The target was a tautomerase enzyme from Xanthomonadales: MPFTRVAIPAGTPQMQKASIARAVHAAMVATIAIPEDDFFQLLSEYQPGDFHFDRSFLGHLRSDQMVVVQITLRRGRSDAMKRNLYENITLHLGRAADIRPEDVFIYLVENDFSDWSVGGGRMSMEIQMQAGSNVRAA

The starting binder was a nanobody (VHH), numbered sequentially along its chain: QVQLQESGGGLVEAGGSLRLSCLGSGLPFGLYGFGWFRQAPGKEREFVASIEPISLRTNYADSVKGRFTISRDNAKNTVYLQMSSLKPEDTAVYYCAGLSLEDRVVWGQGTQVTVSS

Folding the sequences together gives this model.
């Protein structure tokens, strides 16, 4: 169950924001084996003076229209899955939201199953295991 | 998909030790998180211990800390629960459960542990 943060330029049209969110999610569903309804994203806007970045790091010429995609997810996915994820996020953002490939910046934060509490102050791994049991009252 | 089978339960005297095993089959065992749960007669099922698939980090219910140790041997597709300093209140059916990256859950059928005083 990943959590995604997407940072976008202030003033991005509302329809483009919706397209960005759906494009990132669709890419994740297609490449890293998550359910379609496992959808947790937080979009935030940045002002021009609040984001400082190298305009040409590794030969990628970046504009002021950078989109940063941070995905926090449990470890265990292969490098091949990750390569497909990066490619598909970039492709989907280009097709659905008109984002240049050179303006897509992606990084992952991997953690453990026990590093999640998605509600009630409970460790999610324990609740997910219990909720999948058929010994609970139906 | 992973199928789980517990073994190693039985009757043991208070203060004794017992090792439970949970044999997995089917799917990529090393990518599953595993846990032990227990259910005493007339009580709700409760968490006992868990172990991570990659980091191997463990977590324990307060009632068993220092007495129980969860471990895994991925080459044998097996999760263990080493129980020591057993008490009558540890009497329960012990269940093994697995959790995948896709949030799928699998349960074993359980093994009875009875601690006599």
């Amino acid at each position: 169950m990943p959590f995604t943060r997407v940072a976008i330029p202030a003033g991005t049209p509302q329809m483009q924001k919706a397209s960005i969110a759906r494009a990132v999610h669709a890419a994740m569903v297609a490449t890293i084996a998550i359910p379609e309804d496992d959808f947790f994203q937080l979009l935030s806007e940045y002002q021009p003076g609040d984001f400082h970045f190298d305009r040409s790091f590794l030969g990628h010429l970046r504009s002021d229209q950078m989109v940063v995609v941070q995905i926090t997810l449990r470890r265990g996915r292969s490098d091949a899955m990750k390569r497909n994820l990066y490619e598909n996020i970039t492709l989907h953002l280009g097709r659905a939201a008109d984002i240049r490939p050179e303006d897509v910046f992606i990084y992952l934060v991997e953690n453990d199953f026990s590093d999640w509490s998605v509600g009630g102050g409970r460790m999610s791994m324990e609740i997910q295991m219990q909720a999948g049991s058929n010994v609970r009252a139906a | 998909q992973v199928q789980l089978q517990e073994s190693g339960g039985g009757l043991v005297e208070a203060g004794g030790s017992l090792r439970l095993s949970c044999l997995g089959s089917g799917l990529p065992f090393g990518l599953y998180g595993f846990g032990w749960f227990r259910q005493a007669p007339g009580k709700e099922r409760e968490f006992v211990a868990s172990i991570e698939p990659i980091s191997l980090r463990t977590n324990y219910a307060d009632s068993v800390k220092g007495r129980f140790t969860i471990s895994r041997d991925n080459a044998k597709n097996t999760v263990y629960l080493q129980m020591s300093s057993l008490k009558p209140e540890d009497t329960a059916v012990y269940y093994c459960a697995g959790l995948s990256l896709e949030d799928r859950v699998v349960w074993g059928q359980g093994t009875q542990v009875t601690v006599s005083s």

All structures and effects described here were computed by prediction, and none was confirmed by experiment.

The first design made the swap G98R in CDR3, where the glycine had only grazed target M129. Predicted affinity decreased sharply. The binder could no longer be placed reliably on the target, perhaps because arginine did not fit the space or backbone shape that glycine allowed.

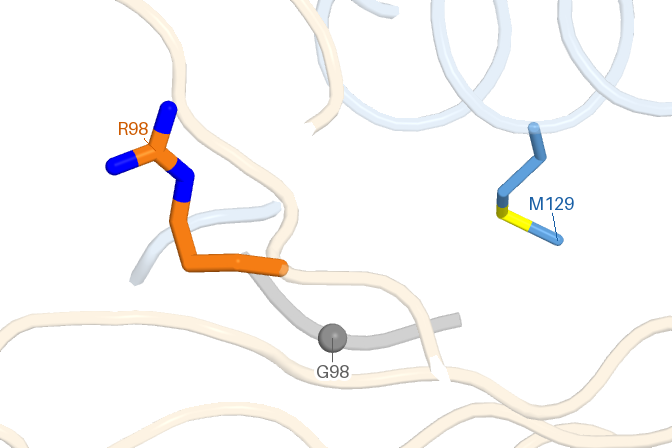
G98R beside target M129, with the old side chain in gray, the new one in orange and target residues in blue. Here and below, any dashes link polar atoms that lie close in one sampled model; a bond that most other predictions lack is treated as absent in the text.

V105P changed a CDR3 valine that lay against target M129 and G132. The swap was predicted to be beneficial, and this design became the parent, the base for further swaps. Proline kept both contacts and binder F37 gained target E126, while binder S50 lost target M125 and binder L101 lost a backbone hydrogen bond to target R74. Proline may have stiffened the loop in a shape suited to the target helix.

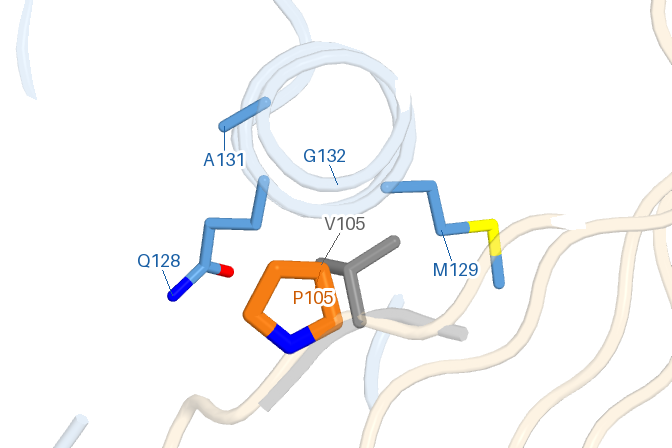
V105P with target Q128, M129, A131 and G132.

P105M replaced that proline, which rested on target M129 and G132. It was computed to be strongly unfavorable, and no dependable binding mode emerged. A long, flexible side chain probably suited this close approach to the helix less than compact valine or proline.

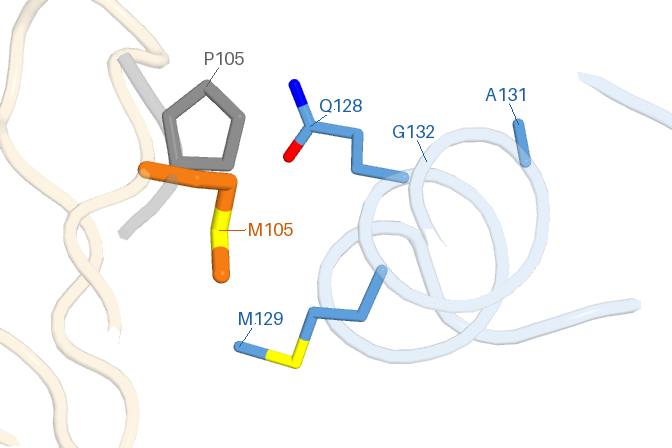
P105M with target Q128, M129, A131 and G132.

In CDR2, I54R altered an isoleucine in contact with target R75. A large decrease in predicted affinity followed, and the binder's placement became uncertain. Putting a positive charge beside the target's arginine was a plausible cause.

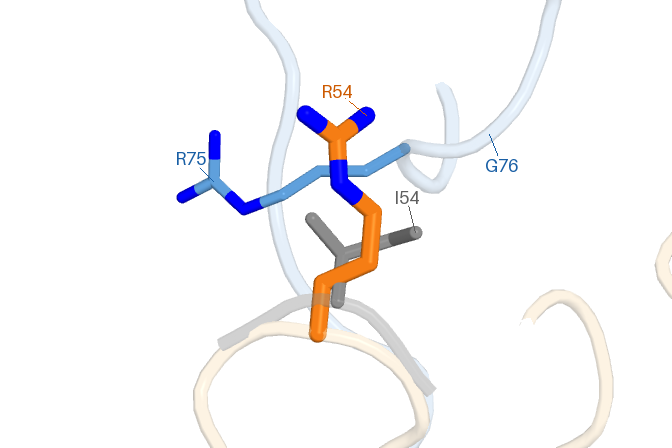
I54R near target R75 and G76.

A97V/S100R paired two CDR3 swaps, at an alanine that sat against target M129 and a serine that brushed target F113. The pair was predicted to be deleterious. Both new residues made much the same contacts as the old ones, but their neighbors shifted: binder L99 lost target M125, L101 moved its backbone hydrogen bond from target R77 to R74, and E102 reached target M1. The loop seemed to have rearranged, though neither swap could be blamed alone.

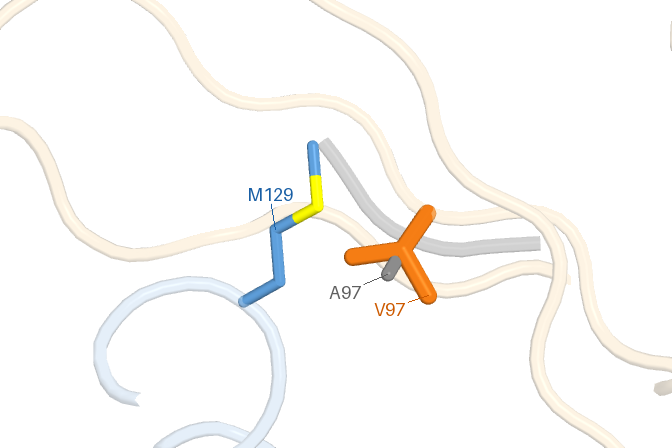
A97V next to target M129.

F34M changed a CDR1 phenylalanine that made only marginal contact with target M129. Predicted affinity decreased. Methionine skimmed target M125 and M129, and despite gains elsewhere, binder L101 no longer lay against target R74 and G76, nor binder R57 against target D112. The aromatic ring may have supported the binding loops from beneath.

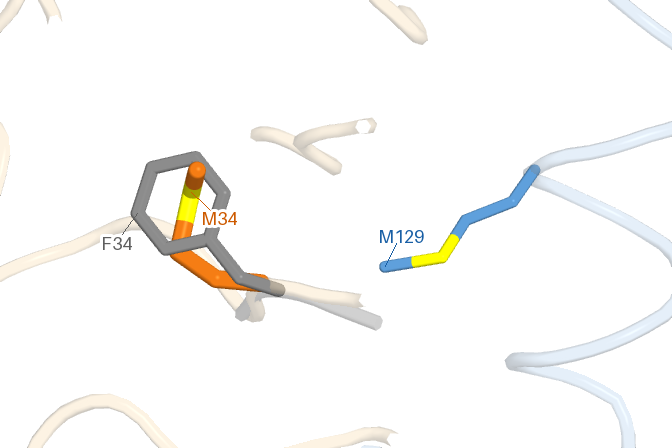
F34M near target M129.

L99Q replaced a CDR3 leucine nestled among target F113, M125, Q128 and M129. This was predicted to be highly deleterious, leaving no trustworthy model of the complex. A polar amide was probably a poor match for this largely hydrophobic patch.

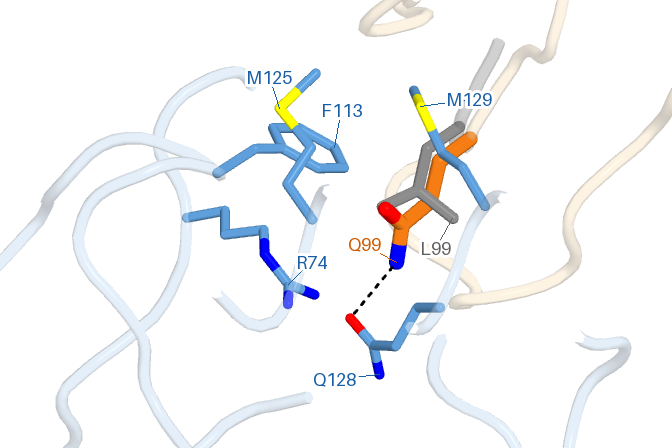
L99Q with target R74, F113, M125, Q128 and M129.

E52D/A97R combined swaps in CDR2 and CDR3. The glutamate had contacted target D112 and hydrogen-bonded to target S114 and the backbone of F113 and S114, while the alanine had met target M129. The design was computed to be very unfavorable and had no well-defined bound position. Aspartate may have been too short for those bonds, or arginine too bulky beside M129; the two effects could not be separated.

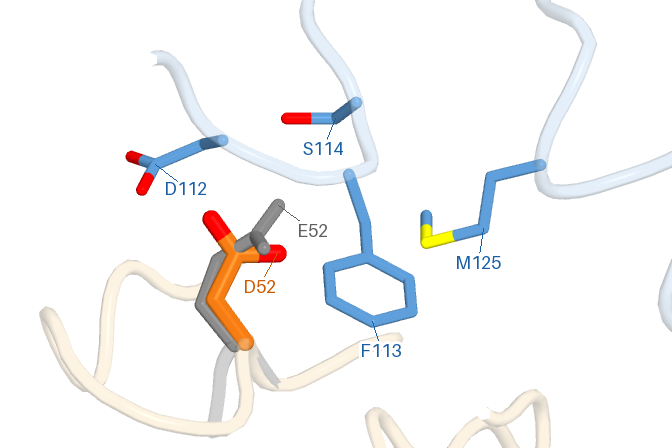
E52D, overlaid on the parent's pose, with target D112, F113, S114 and M125.

S55T added a methyl group to a CDR2 serine that hydrogen-bonded to target D112. Predicted affinity decreased steeply. Threonine lost that bond and only grazed target R75 and D112, and binder E52 lost its bond to the backbone of target F113. The branched side chain likely disturbed the surrounding polar network, which new contacts elsewhere did not offset.

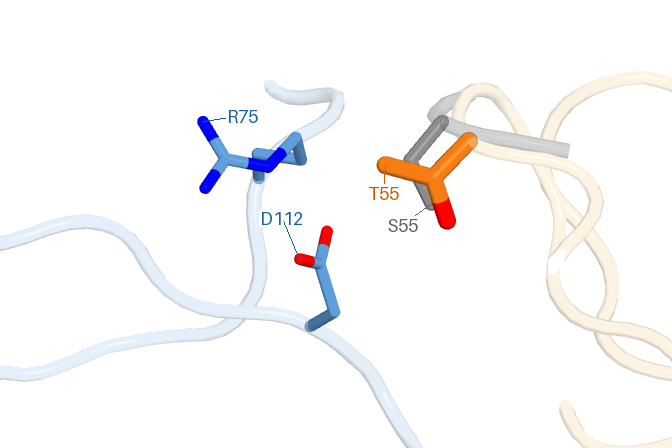
S55T with target R75 and D112.

I54L/S55Y changed adjacent CDR2 residues, the first touching target R75 and the second bonded to target D112. Together they were predicted to be strongly deleterious, and the binder found no reliable placement. Tyrosine may have been too large to stand in for serine, but the leucine's share was unknown.

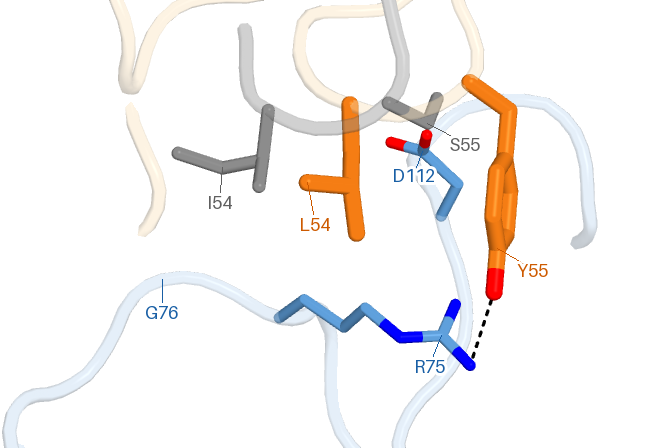
I54L/S55Y with target R75, G76 and D112.

In CDR1, L31N replaced a leucine that leaned on target G76. Predicted affinity increased, and the swap joined V105P in the parent. Asparagine gave up G76 and made only glancing contact with target F113, while binder P105 gained target A131. A polar residue may have suited the interface edge, but the contacts did not clearly explain the gain.

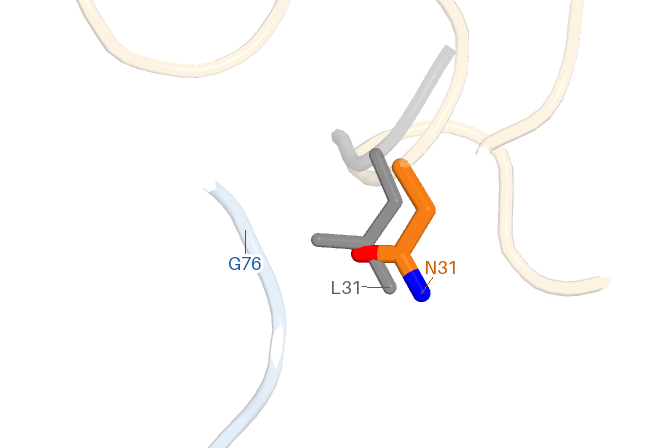
L31N near target G76.

L99F put an aromatic ring in place of the leucine that touched target F113, M125, Q128 and M129. The result was computed to be highly unfavorable. Phenylalanine kept the hydrophobic partners but lost Q128. Binder A97 also parted from target M129, I54 from target G76, and R45 from target S133, suggesting that the larger ring pushed the surfaces apart.

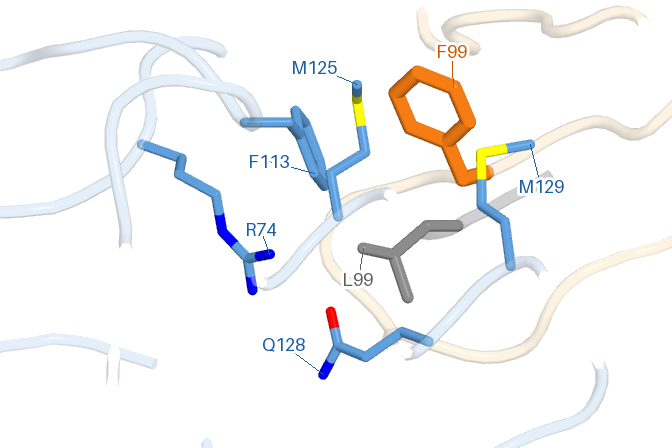
L99F with target R74, F113, M125, Q128 and M129.

D103K reversed the charge of a CDR3 aspartate that formed a salt bridge with target R74 and a hydrogen bond with target Q128, close to the target's acidic D38. Predicted affinity decreased greatly. Lysine held no stable contact with the target, although binder W107 gained a hydrogen bond to the backbone of target M129. Lost polar bonds and a positive charge near R74 probably outweighed any relief of repulsion from D38.

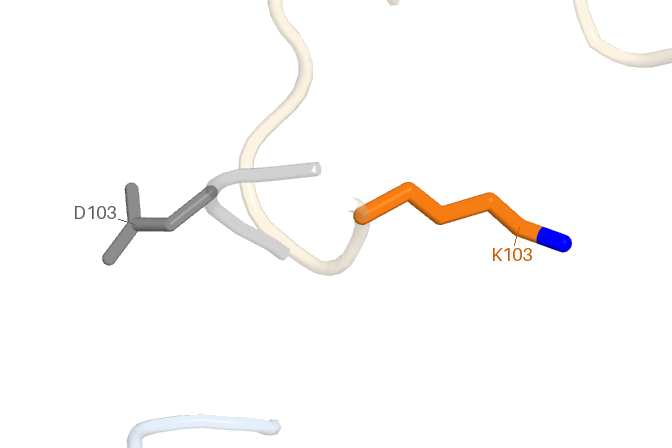
D103K, with the parent overlaid on the new pose.

S55T was then made on the parent carrying L31N, where the serine still bonded to target D112. It was again predicted to be severely deleterious. That bond disappeared as before, along with the one from binder E52 to the backbone of target F113, reinforcing the inference that a branched side chain did not fit here.

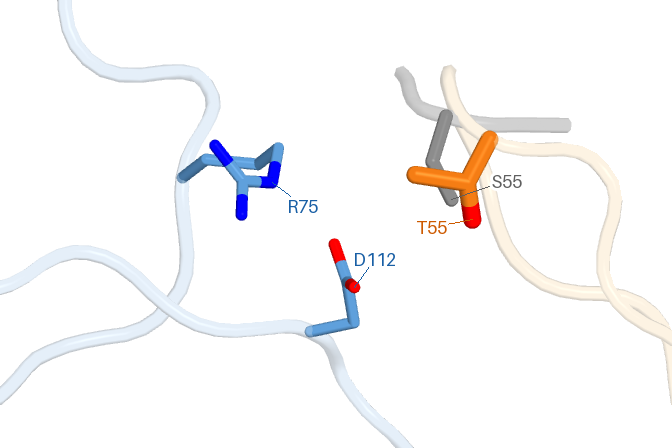
S55T beside target R75 and D112.

G33A/D103E enlarged two binder residues. The CDR1 glycine had lightly touched target F113 and M129, and the aspartate had bonded to target R74 and Q128. The pair was computed to be favorable, and both swaps entered the parent. The new alanine settled against target F113. Glutamate lost the R74 salt bridge, kept the Q128 bond and stayed near target D38, while gaining contact with target P35 and a hydrogen bond to the backbone of target M1. Snugger packing, longer reach or both could have accounted for the gain.

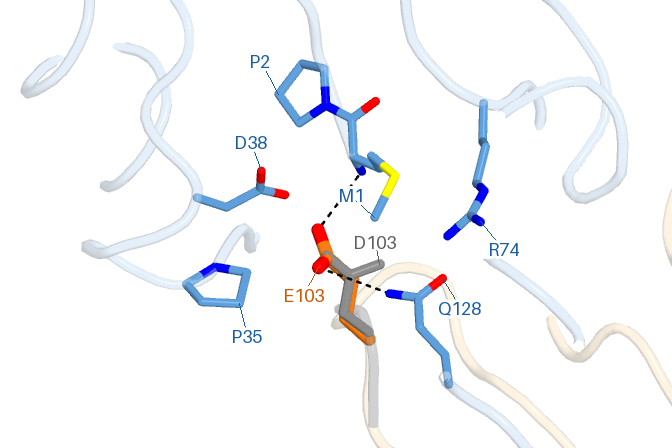
D103E with target M1, P2, P35, D38, R74 and Q128.

L99M exchanged the leucine lying among target F113, M125, Q128 and M129 for an unbranched hydrophobic residue. The swap decreased predicted affinity. Methionine lost M125 and retained the others. Taken with glutamine and phenylalanine, this suggested that the site selected for leucine's shape as well as its hydrophobicity.

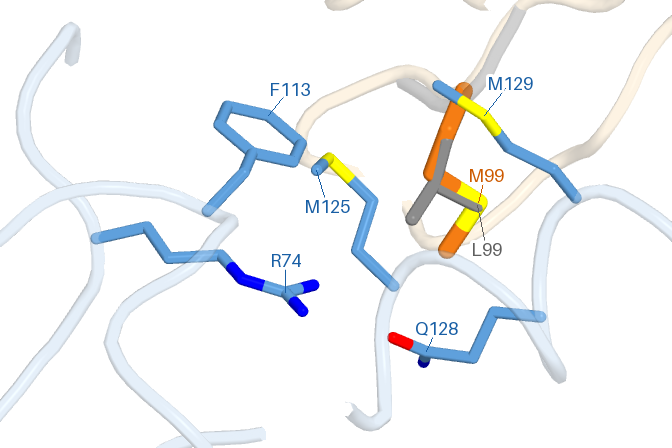
L99M with target R74, F113, M125, Q128 and M129.

R57S shortened a CDR2 arginine that formed salt bridges with target D112 and D115 and a hydrogen bond with target S114. It was predicted to be roughly neutral, and the parent kept its arginine. Serine retained only a faint contact with D112. The salt bridges may have returned little more than the cost of desolvating and ordering the arginine.

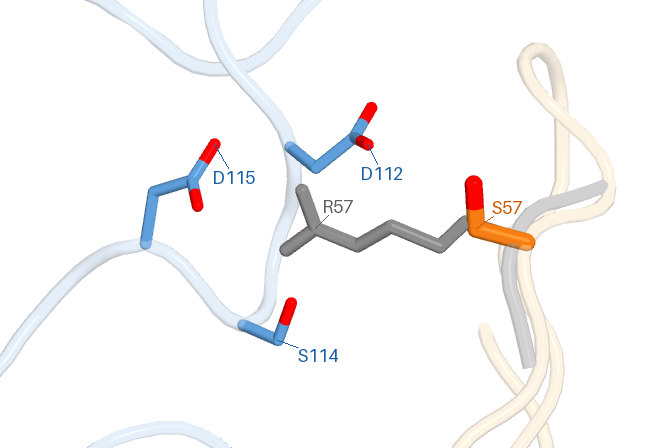
R57S with target D112, S114 and D115.

The best design overall carried L31N/G33A/D103E/V105P. Its interface was modelled with confidence, and its predicted affinity was far above that of the starting nanobody.

Its sequence was: QVQLQESGGGLVEAGGSLRLSCLGSGLPFGNYAFGWFRQAPGKEREFVASIEPISLRTNYADSVKGRFTISRDNAKNTVYLQMSSLKPEDTAVYYCAGLSLEERPVWGQGTQVTVSS

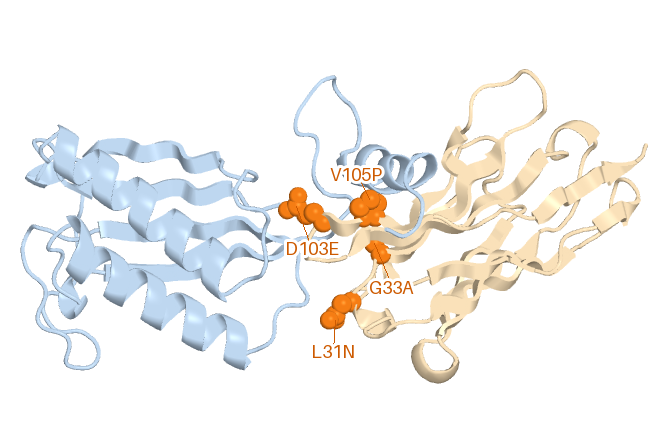
The final complex, with the target in pale blue, the binder in pale orange and the side chains that differ from the start as orange spheres.

The predictions favored a binder that covered target F113 and the helix around target M125 and M129 with closely fitted hydrophobic side chains. Binder position 99 preferred leucine to every alternative tried, and 105 preferred compact proline. Framework F37, F47 and W107 also lined the helix, and binder L101 lay against target F113 and R74, though none of these was varied.

Around that core, the predictions favored serine at binder 55 for its bond to target D112, alongside the hydrogen bonds of binder E52 and the nonpolar contact of I54. Position 103 suited an acidic side chain that reached target Q128, with glutamate doing best when paired with alanine at binder 33. Asparagine was preferred to leucine at binder 31, and the salt bridges of R57 appeared dispensable. The changes to avoid in the binder, by these predictions, were positive charge at 54, 98 or 103, branching at 55, methionine at 34 or 105, and a polar or aromatic residue at 99. Larger residues at 97 were also suspect, but were tried only together with other swaps.